Recognition of Immunity protein 53 by a nanobody

A single glycine links two helical stretches of Immunity protein 53 from Flavobacteriales. Like any glycine, it has no side chain to shield its backbone. This protein is the target, and the binder is a nanobody of 118 residues, numbered sequentially rather than by an antibody scheme. All structures here are computed, and every verdict on binding is a prediction drawn from a modelled interface, not a measurement.

Target sequence: MNKKKLLEKKDWEYYVFEEDNNIELSVPIPNPSPGFDIIYILDESEKEMYLHTGIKALEDRIEDMKINFSNYKMNSWR

Starting binder: QVQLVESGGGLVQPGGSLRLSCAASGFTFSDYGMTWVRQAPGKGPEWIAVIFPLGGTYRTDSTKGRFTISRDNAKNTLYLQMTSLKPEDTALYYCAKLPGGSGDDSYRGPGTQVTVSS

The two are predicted to dock like this:
């Protein structure tokens, strides 16, 4: 079992995890069906902004993940 | 409308302790990350700690572990437990609600004064 701790989520939009002092952003991609998840580990600048200003700091990253999902690591199906 | 009201500040001797409270209303408290920030006279704001909706916390290294953020979602209240207080901790302490996404704003309270003096 991974040591990930869920910090916050918005179902079907994004999930934010903490693991080993990293913050990991997971975004579900619905196509092709049944869909899959991609992940991104925040860099230090993004982590600092997220800790100080919340999920608003990650909106551009989340949009990039949705549009350019092929540039991101695939984690799981569904 | 979002309201945040801090309390629990005051004059305290070095080495003392205080627990600050932040009463929240006008939003679903449990859905949002919350922070404590302080501002000393003549200085810029200094971020102290954040607590996320599901309870994870981070805090600044500058307080060397002396301050602990917590929340009670049933009471819509955010806390900052301060221990081993030092004169450099003298500041206005305020809580803030982090925005929940596009179109949302952060909000802060008016603050509670903490003064650490002999």
């Amino acid at each position: 079992m991974n040591k990930k701790k869920l910090l916050e989520k918005k179902d079907w939009e994004y999930y934010v995890f903490e693991e080993d002092n990293n913050i990991e952003l997971s975004v579900p991609i619905p196509n092709p069906s049944p869909g899959f998840d991609i992940i991104y580990i925040l860099d230090e600048s993004e982590k600092e902004m997220y800790l100080h200003t919340g999920i608003k700091a990650l909106e551009d990253r989340i949009e990039d993940m949705k549009i350019n999902f092929s540039n991101y690591k695939m984690n799981s199906w569904r | 409308q979002v309201q945040l009201v801090e309390s629990g500040g005051g004059l305290v001797q070095p080495g003392g302790s205080l627990r600050l409270s932040c009463a929240a209303s006008g939003f679903t408290f449990s859905d949002y990350g919350m922070t404590w920030v302080r501002q000393a006279p003549g200085k810029g704001p200094e971020w102290i700690a954040v607590i996320f909706p599901l309870g994870g916390t981070y805090r600044t290294d500058s307080t060397k572990g002396r301050f602990t953020i917590s929340r009670d979602n049933a009471k819509n209240t955010l806390y900052l437990q301060m221990t081993s207080l030092k004169p450099e901790d003298t500041a206005l302490y305020y809580c803030a609600k982090l925005p929940g996404g596009s179109g949302d704003d952060s909000y802060r309270g008016p603050g509670t004064q903490v003064t650490v003096s002999s």

The first mutant carries p.Tyr58Ala in the binder's CDR2 loop. The starting design has no reliable placement on the target, so Tyr58 has no known partners. With this substitution, the predicted association seems to deteriorate. The mutant cannot be placed either, so contacts offer no explanation, and Tyr58 stays.

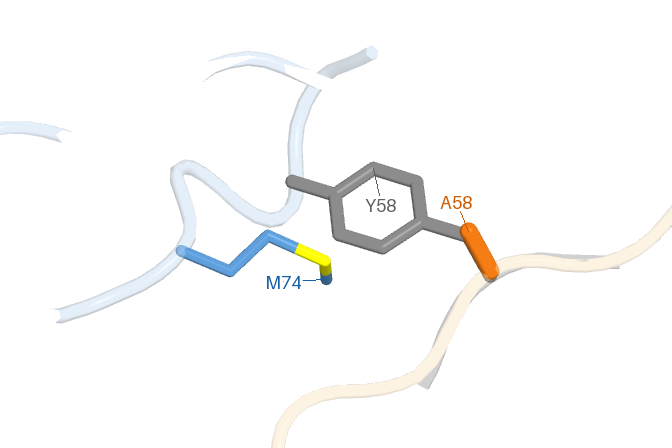
Close-up of p.Tyr58Ala with the old binder laid onto the new pose, showing the old side chain in gray, the new in orange and target Met74 in blue. Only one of the repeated predictions is pictured each time, with dashes for its possible hydrogen bonds; the description keeps to bonds found in a majority of the models.

Also in CDR2, p.Leu54Phe replaces a leucine with no assignable contacts. In this mutant, the binder's predicted hold on the target is far stronger. A defined complex appears, with Phe54 lying against the target strand of Leu6, Leu7, Glu8 and Lys9 and forming a main-chain hydrogen bond with Leu7. A broad, flat ring probably covers this strand better than a branched side chain does. This becomes the best design so far.

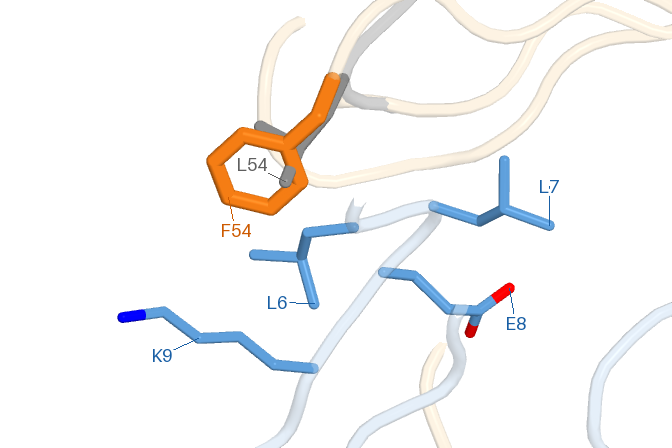
The substitution p.Leu54Phe beside target Leu6, Leu7, Glu8 and Lys9.

The next mutant pairs p.Phe54Leu, which removes the ring from that strand, with p.Asp105Gly, which removes a CDR3 salt bridge to target Lys56. Its predicted binding is probably far looser than that of the best design so far, and it is discarded. The defined pose is gone. Returning to leucine could account for this alone, leaving the role of Asp105 unresolved.

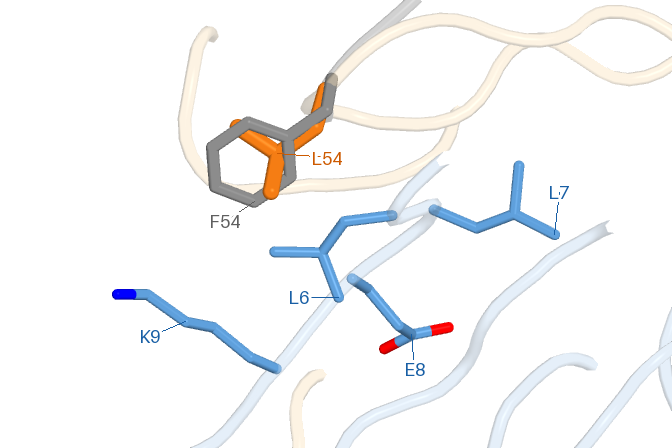
The substitution p.Phe54Leu beside target Leu6 through Lys9.

With p.Phe54Glu, an acid replaces the same strand-covering ring. The change greatly impairs predicted binding, and Phe54 is retained. No dependable pose remains. Glutamate offers little nonpolar surface to the target's leucines and may be repelled by target Glu8.

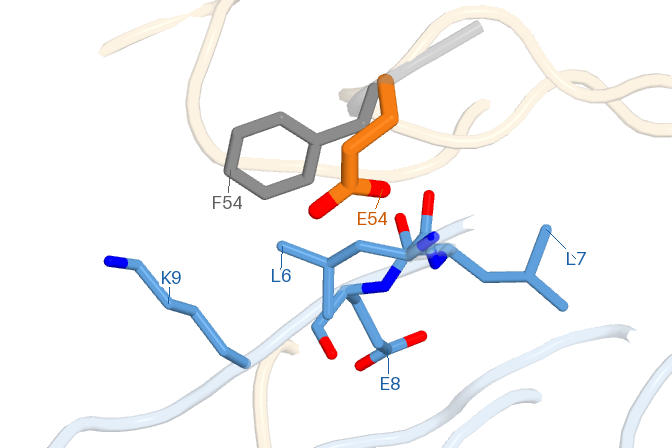
The p.Phe54Glu mutant laid onto the earlier design's pose, with target Leu6 through Lys9.

Another mutant combines p.Phe54Glu with p.Gly101Ile, at a CDR3 glycine that only grazes target Tyr14, Ile55 and Glu59. Set against the best design so far, it is predicted to be a far weaker binder and is dropped. It too lacks a settled pose, suggesting that added nonpolar bulk here cannot make up for the ring.

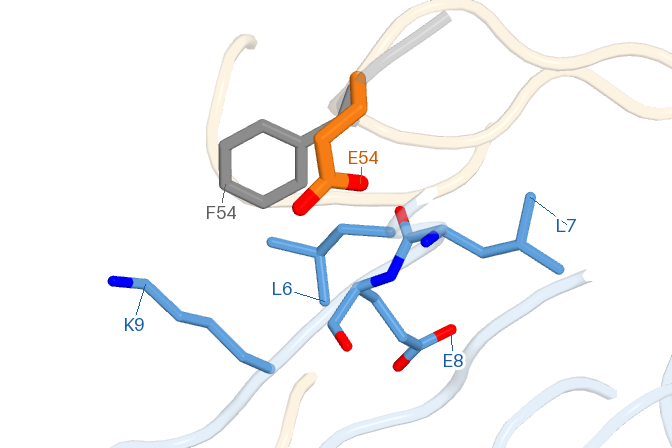
The substitution p.Phe54Glu near target Leu6 through Lys9, with the double mutant laid onto the earlier design's pose.

In CDR3, p.Leu98His alters a residue resting on target Thr53 and Gly54, the glycine between the helices. This form is predicted to grip the target more tightly. His98 keeps both contacts and adds a hydrogen bond to the backbone of target His52, although binder Asp105 loses its salt bridge. The imidazole probably suits this turn because it can both pack and bond to exposed peptide groups. His98 is carried forward.

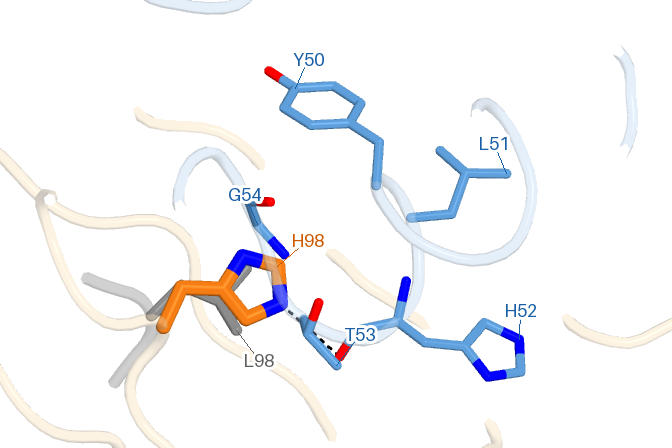
The substitution p.Leu98His beside target Tyr50 through Gly54.

The substitution p.Phe54Tyr adds a hydroxyl to the ring covering target Leu6 through Lys9. With it, the predicted association seems to hold. Tyr54 makes the same contacts, while binder framework residue Trp47 loses a hydrogen bond to the backbone of target Leu51. The ring appears to be what matters, and Phe54 stays.

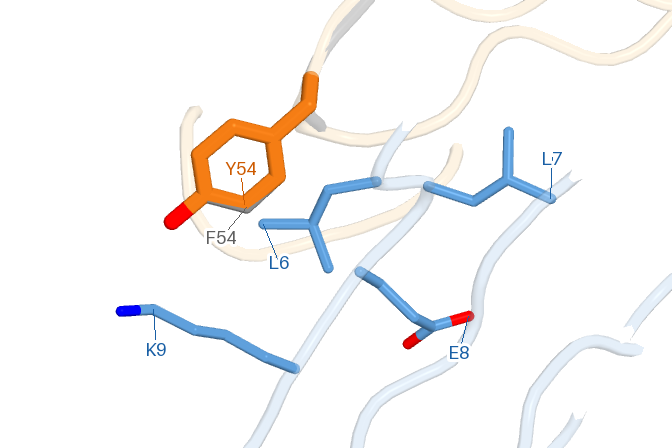
The substitution p.Phe54Tyr beside target Leu6 through Lys9.

Next, p.Gly56Arg and p.Pro99Tyr arrive together. Binder Gly56 brushes target Leu7, and Pro99 leans on target Lys56. In this mutant, the predicted hold is stronger, and both substitutions are kept. Arg56 lies along target Lys5, Leu7 and Glu18, forming a salt bridge with Glu18 despite the nearby positive charge of Lys5. Tyr99 rests against target Ile55 and Lys56, and its main chain bonds to theirs and to that of Thr53. Binder His98 now touches target Tyr50 and bonds to the backbones of Tyr50 and Leu51, while Phe54 loses its packing and hydrogen bond with target Leu7. Replacing proline frees an amide hydrogen and may let CDR3 fit the turn more closely, but neither substitution can be credited alone.

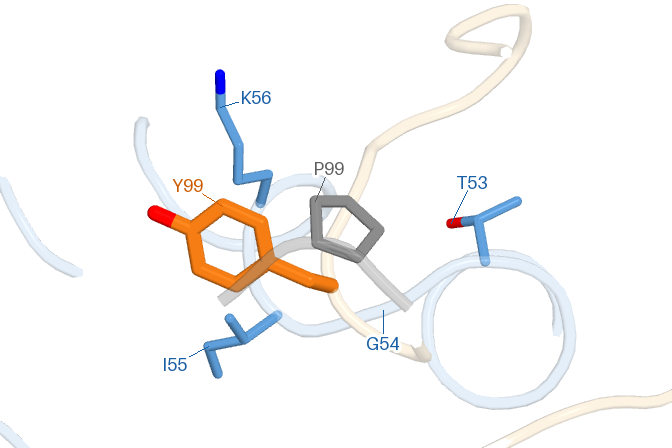
The substitution p.Pro99Tyr beside target Thr53, Gly54, Ile55 and Lys56.

Further along CDR3, p.Gly101Ile and p.Ser102Asn replace a glycine that skims target Thr53, Lys56 and Ala57 and a serine that touches target Met49. In predicted binding, the mutant is probably indistinguishable from the best design so far, and it is not adopted. Ile101 meets target Tyr14, Ile55 and Glu59, whereas Asn102 finds no lasting partner. The gain and loss may cancel, or both may be minor.

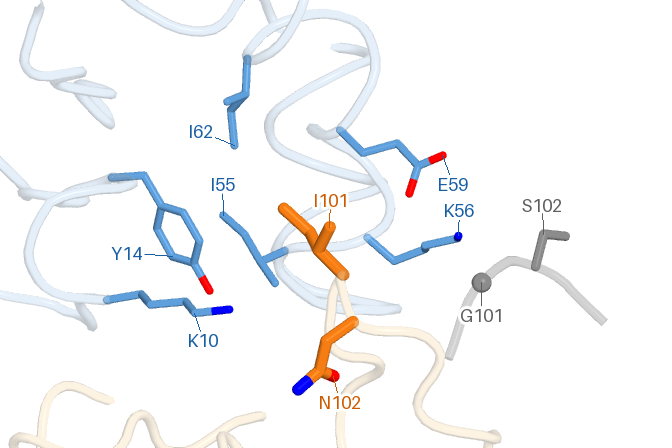
The substitutions p.Gly101Ile and p.Ser102Asn, with the old binder laid onto the new pose, near target Tyr14, Ile55, Lys56 and Glu59.

The substitution p.Phe54Tyr returns, now at a ring touching target Leu6, Glu8 and Lys9. It does not appreciably move predicted binding. Tyr54 sits on target Leu6 and Leu7 instead, suggesting that the strand accepts a ring in more than one arrangement. Phe54 remains.

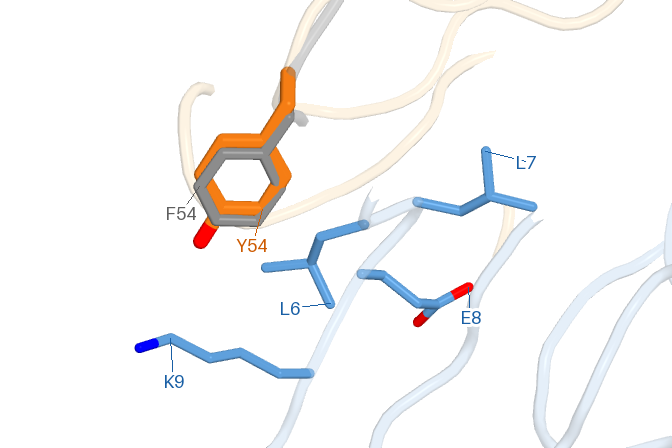
The substitution p.Phe54Tyr with target Leu6, Leu7, Glu8 and Lys9.

With p.Arg56Thr, the binder gives up the long side chain that spans target Lys5 and Leu7 and pairs with Glu18. Set against the best design so far, this mutant is predicted to be a roughly equivalent binder. Thr56 touches only Leu7. The salt bridge thus seems dispensable, perhaps because repulsion from Lys5 offsets it. Arg56 stays.

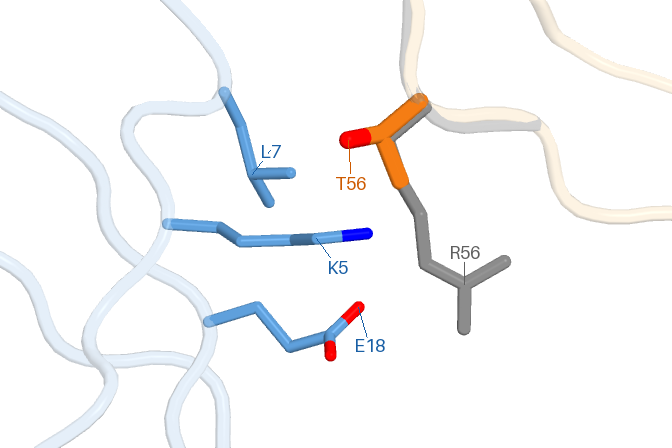
The substitution p.Arg56Thr beside target Lys5, Leu7 and Glu18.

Two binder tyrosines change in p.Tyr58Trp with p.Tyr99Arg. Tyr58 hydrogen-bonds to target Glu18 and touches Leu51, while Tyr99 pairs with the target backbone at Thr53, Ile55 and Lys56. This form is predicted to grip far less tightly and is set aside. Trp58 contacts target Leu7, Glu18, Ile23 and Leu51 but lacks the hydrogen bond, and Arg99 keeps only the backbone link to Lys56. Binder Phe54 trades target Lys9 for Leu7, and Arg56 and His98 lose some packing. The indole may displace its neighbours, or the arginine may sit poorly beside target Lys56; the effects cannot be separated.

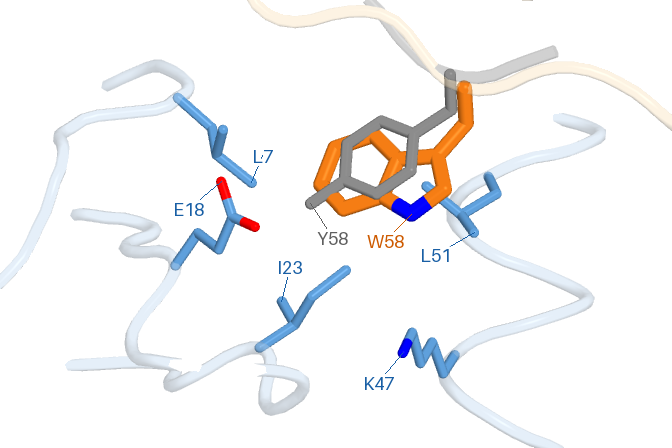
The substitution p.Tyr58Trp among target Leu7, Glu18, Ile23, Lys47 and Leu51.

The substitution p.His98Asn removes the imidazole that nestles against target Tyr50, Thr53 and Gly54 and bonds to the backbones of Tyr50, Leu51 and Gly54. With it, the predicted association seems to deteriorate sharply. Asn98 scarcely reaches Gly54, the pose shifts, and binder Tyr99 loses its main-chain bonds to the target. Since leucine also does less well, the position probably needs the shape and polarity of histidine together. His98 is retained.

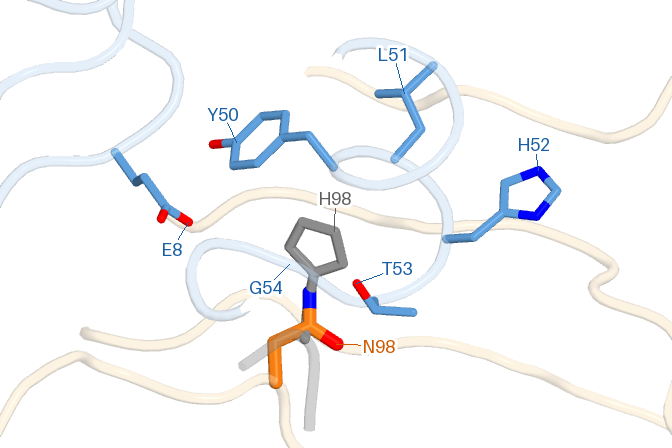
The substitution p.His98Asn with target Glu8 and Tyr50 through Gly54.

Beside it, p.Tyr99Ile replaces a residue that rests on target Ile55 and Lys56 and pairs with the target backbone. In this mutant, the predicted hold is essentially unchanged. Ile99 packs only against Lys56 but preserves the main-chain bonds, and binder Gly100 gains one to target Thr53. The backbone here apparently matters more than the ring. Tyr99 stays.

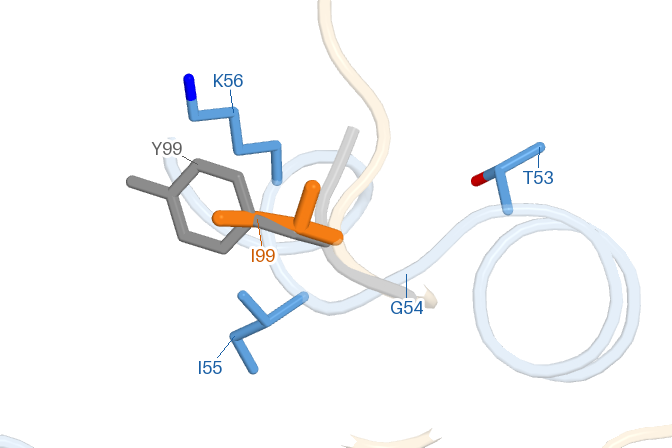
The substitution p.Tyr99Ile beside target Thr53 through Lys56.

The pair p.Gly100Asn and p.Gly101Ala adds side chains to consecutive CDR3 glycines. The Gly100 backbone bonds to target Thr53 and Gly54, while Gly101 makes only glancing contact. Predicted binding is probably looser than in the best design so far, so both glycines remain. Asn100 merely grazes target Ile55 and Lys56, and Ala101 grazes Lys56. Binder His98 loses its contacts with target Tyr50 and its bond to Gly54. Added bulk may keep the loop from following the turn.

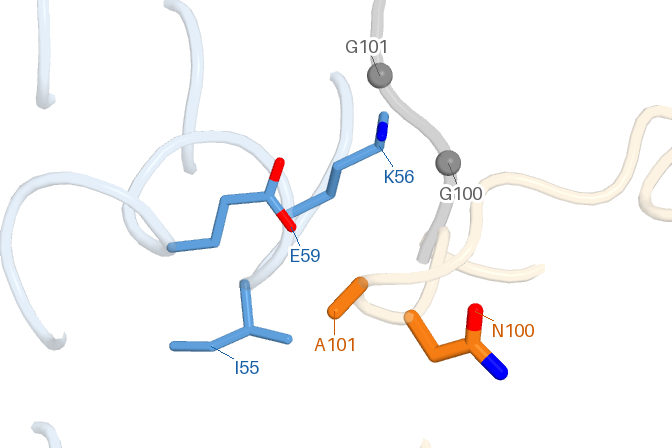
The substitutions p.Gly100Asn and p.Gly101Ala, with the old binder laid onto the new pose, near target Ile55, Lys56 and Glu59.

Back in CDR2, p.Arg56Phe puts a ring in place of the arginine paired with target Glu18. It impairs predicted binding and is not kept. Phe56 still covers target Lys5, Leu7 and Glu18, but binder Tyr58 loses its bond to Glu18 while picking up target Ile23 and Lys47, and His98 parts from target Tyr50. Because threonine is tolerated, disturbance by the rigid ring is a likelier cause than the missing charge.

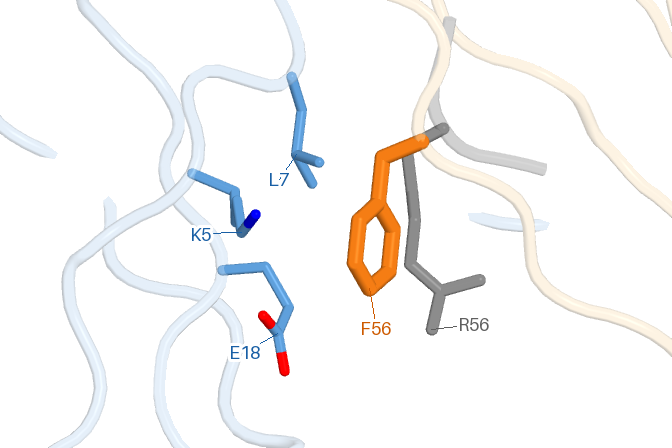
The substitution p.Arg56Phe beside target Lys5, Leu7 and Glu18.

The substitution p.Phe52Tyr modifies a CDR2 ring lodged between target Leu7 and Glu8 on the strand and Tyr50 and Leu51 on the helix. Set against the best design so far, the mutant is predicted to be a weaker binder. Tyr52 bonds to the backbone of Tyr50 and leaves Glu8, while binder His98 loses Tyr50 and its bond to target Gly54. The hydroxyl may compete with the histidine for the same backbone. Phe52 stays.

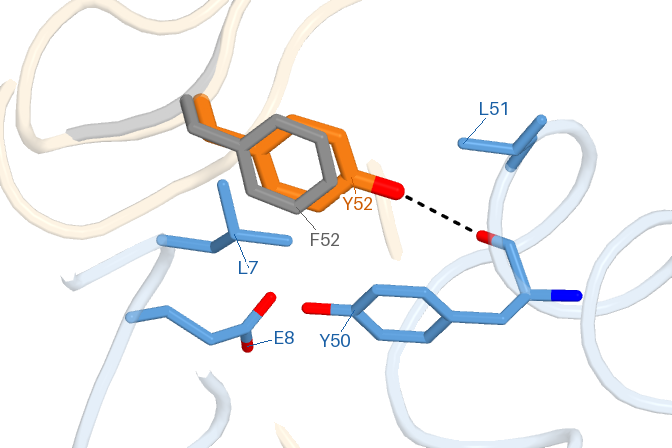
The substitution p.Phe52Tyr among target Leu7, Glu8, Tyr50 and Leu51.

On its own, p.Gly101Ala adds a methyl group where the binder lightly touches target Thr53, Lys56 and Ala57. This form is predicted to grip about as tightly and is not adopted. Ala101 settles against Lys56, and binder Tyr99 loses its main-chain bond to target Ile55. This tolerance points to p.Gly100Asn as the likelier liability in the earlier pair.

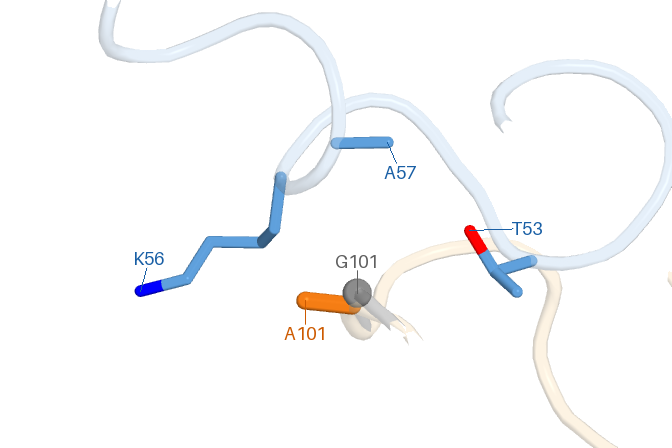
The substitution p.Gly101Ala beside target Thr53, Lys56 and Ala57.

The best design overall carries p.Leu54Phe, p.Gly56Arg, p.Leu98His and p.Pro99Tyr. Its interface is modelled with confidence, and it is predicted to bind far better than the starting design.

Final binder: QVQLVESGGGLVQPGGSLRLSCAASGFTFSDYGMTWVRQAPGKGPEWIAVIFPFGRTYRTDSTKGRFTISRDNAKNTLYLQMTSLKPEDTALYYCAKHYGGSGDDSYRGPGTQVTVSS

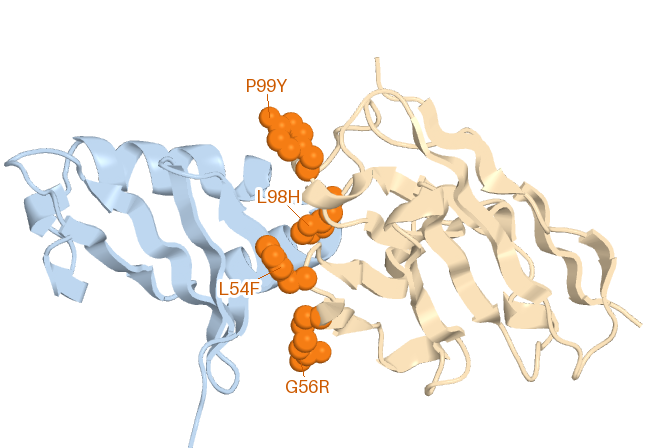
The whole final complex, with the target in pale blue, the binder in pale orange and the side chains that differ from the start as orange spheres.

The predictions favor a binder that covers the target strand from Leu6 to Lys9 with aromatic rings and hydrogen-bonds to the backbone around target Gly54. In CDR2, that means phenylalanine or tyrosine at 54, phenylalanine at 52, arginine or threonine at 56, and tyrosine at 58 to reach target Glu18, with framework Trp47 resting on target Leu51 and His52. In CDR3, it means histidine at 98, a residue such as tyrosine or isoleucine at 99 whose main chain can pair with the target's, and probably glycine at 100. Binder positions 101 and 102 appear more forgiving.

The predictions disfavor leucine or glutamate at binder position 54, tyrosine at 52, phenylalanine at 56, alanine at 58, leucine or asparagine at 98, and Trp58 combined with Arg99. Extra contacts are not expected to help when they come at the expense of the bonds between binder His98 and the target backbone.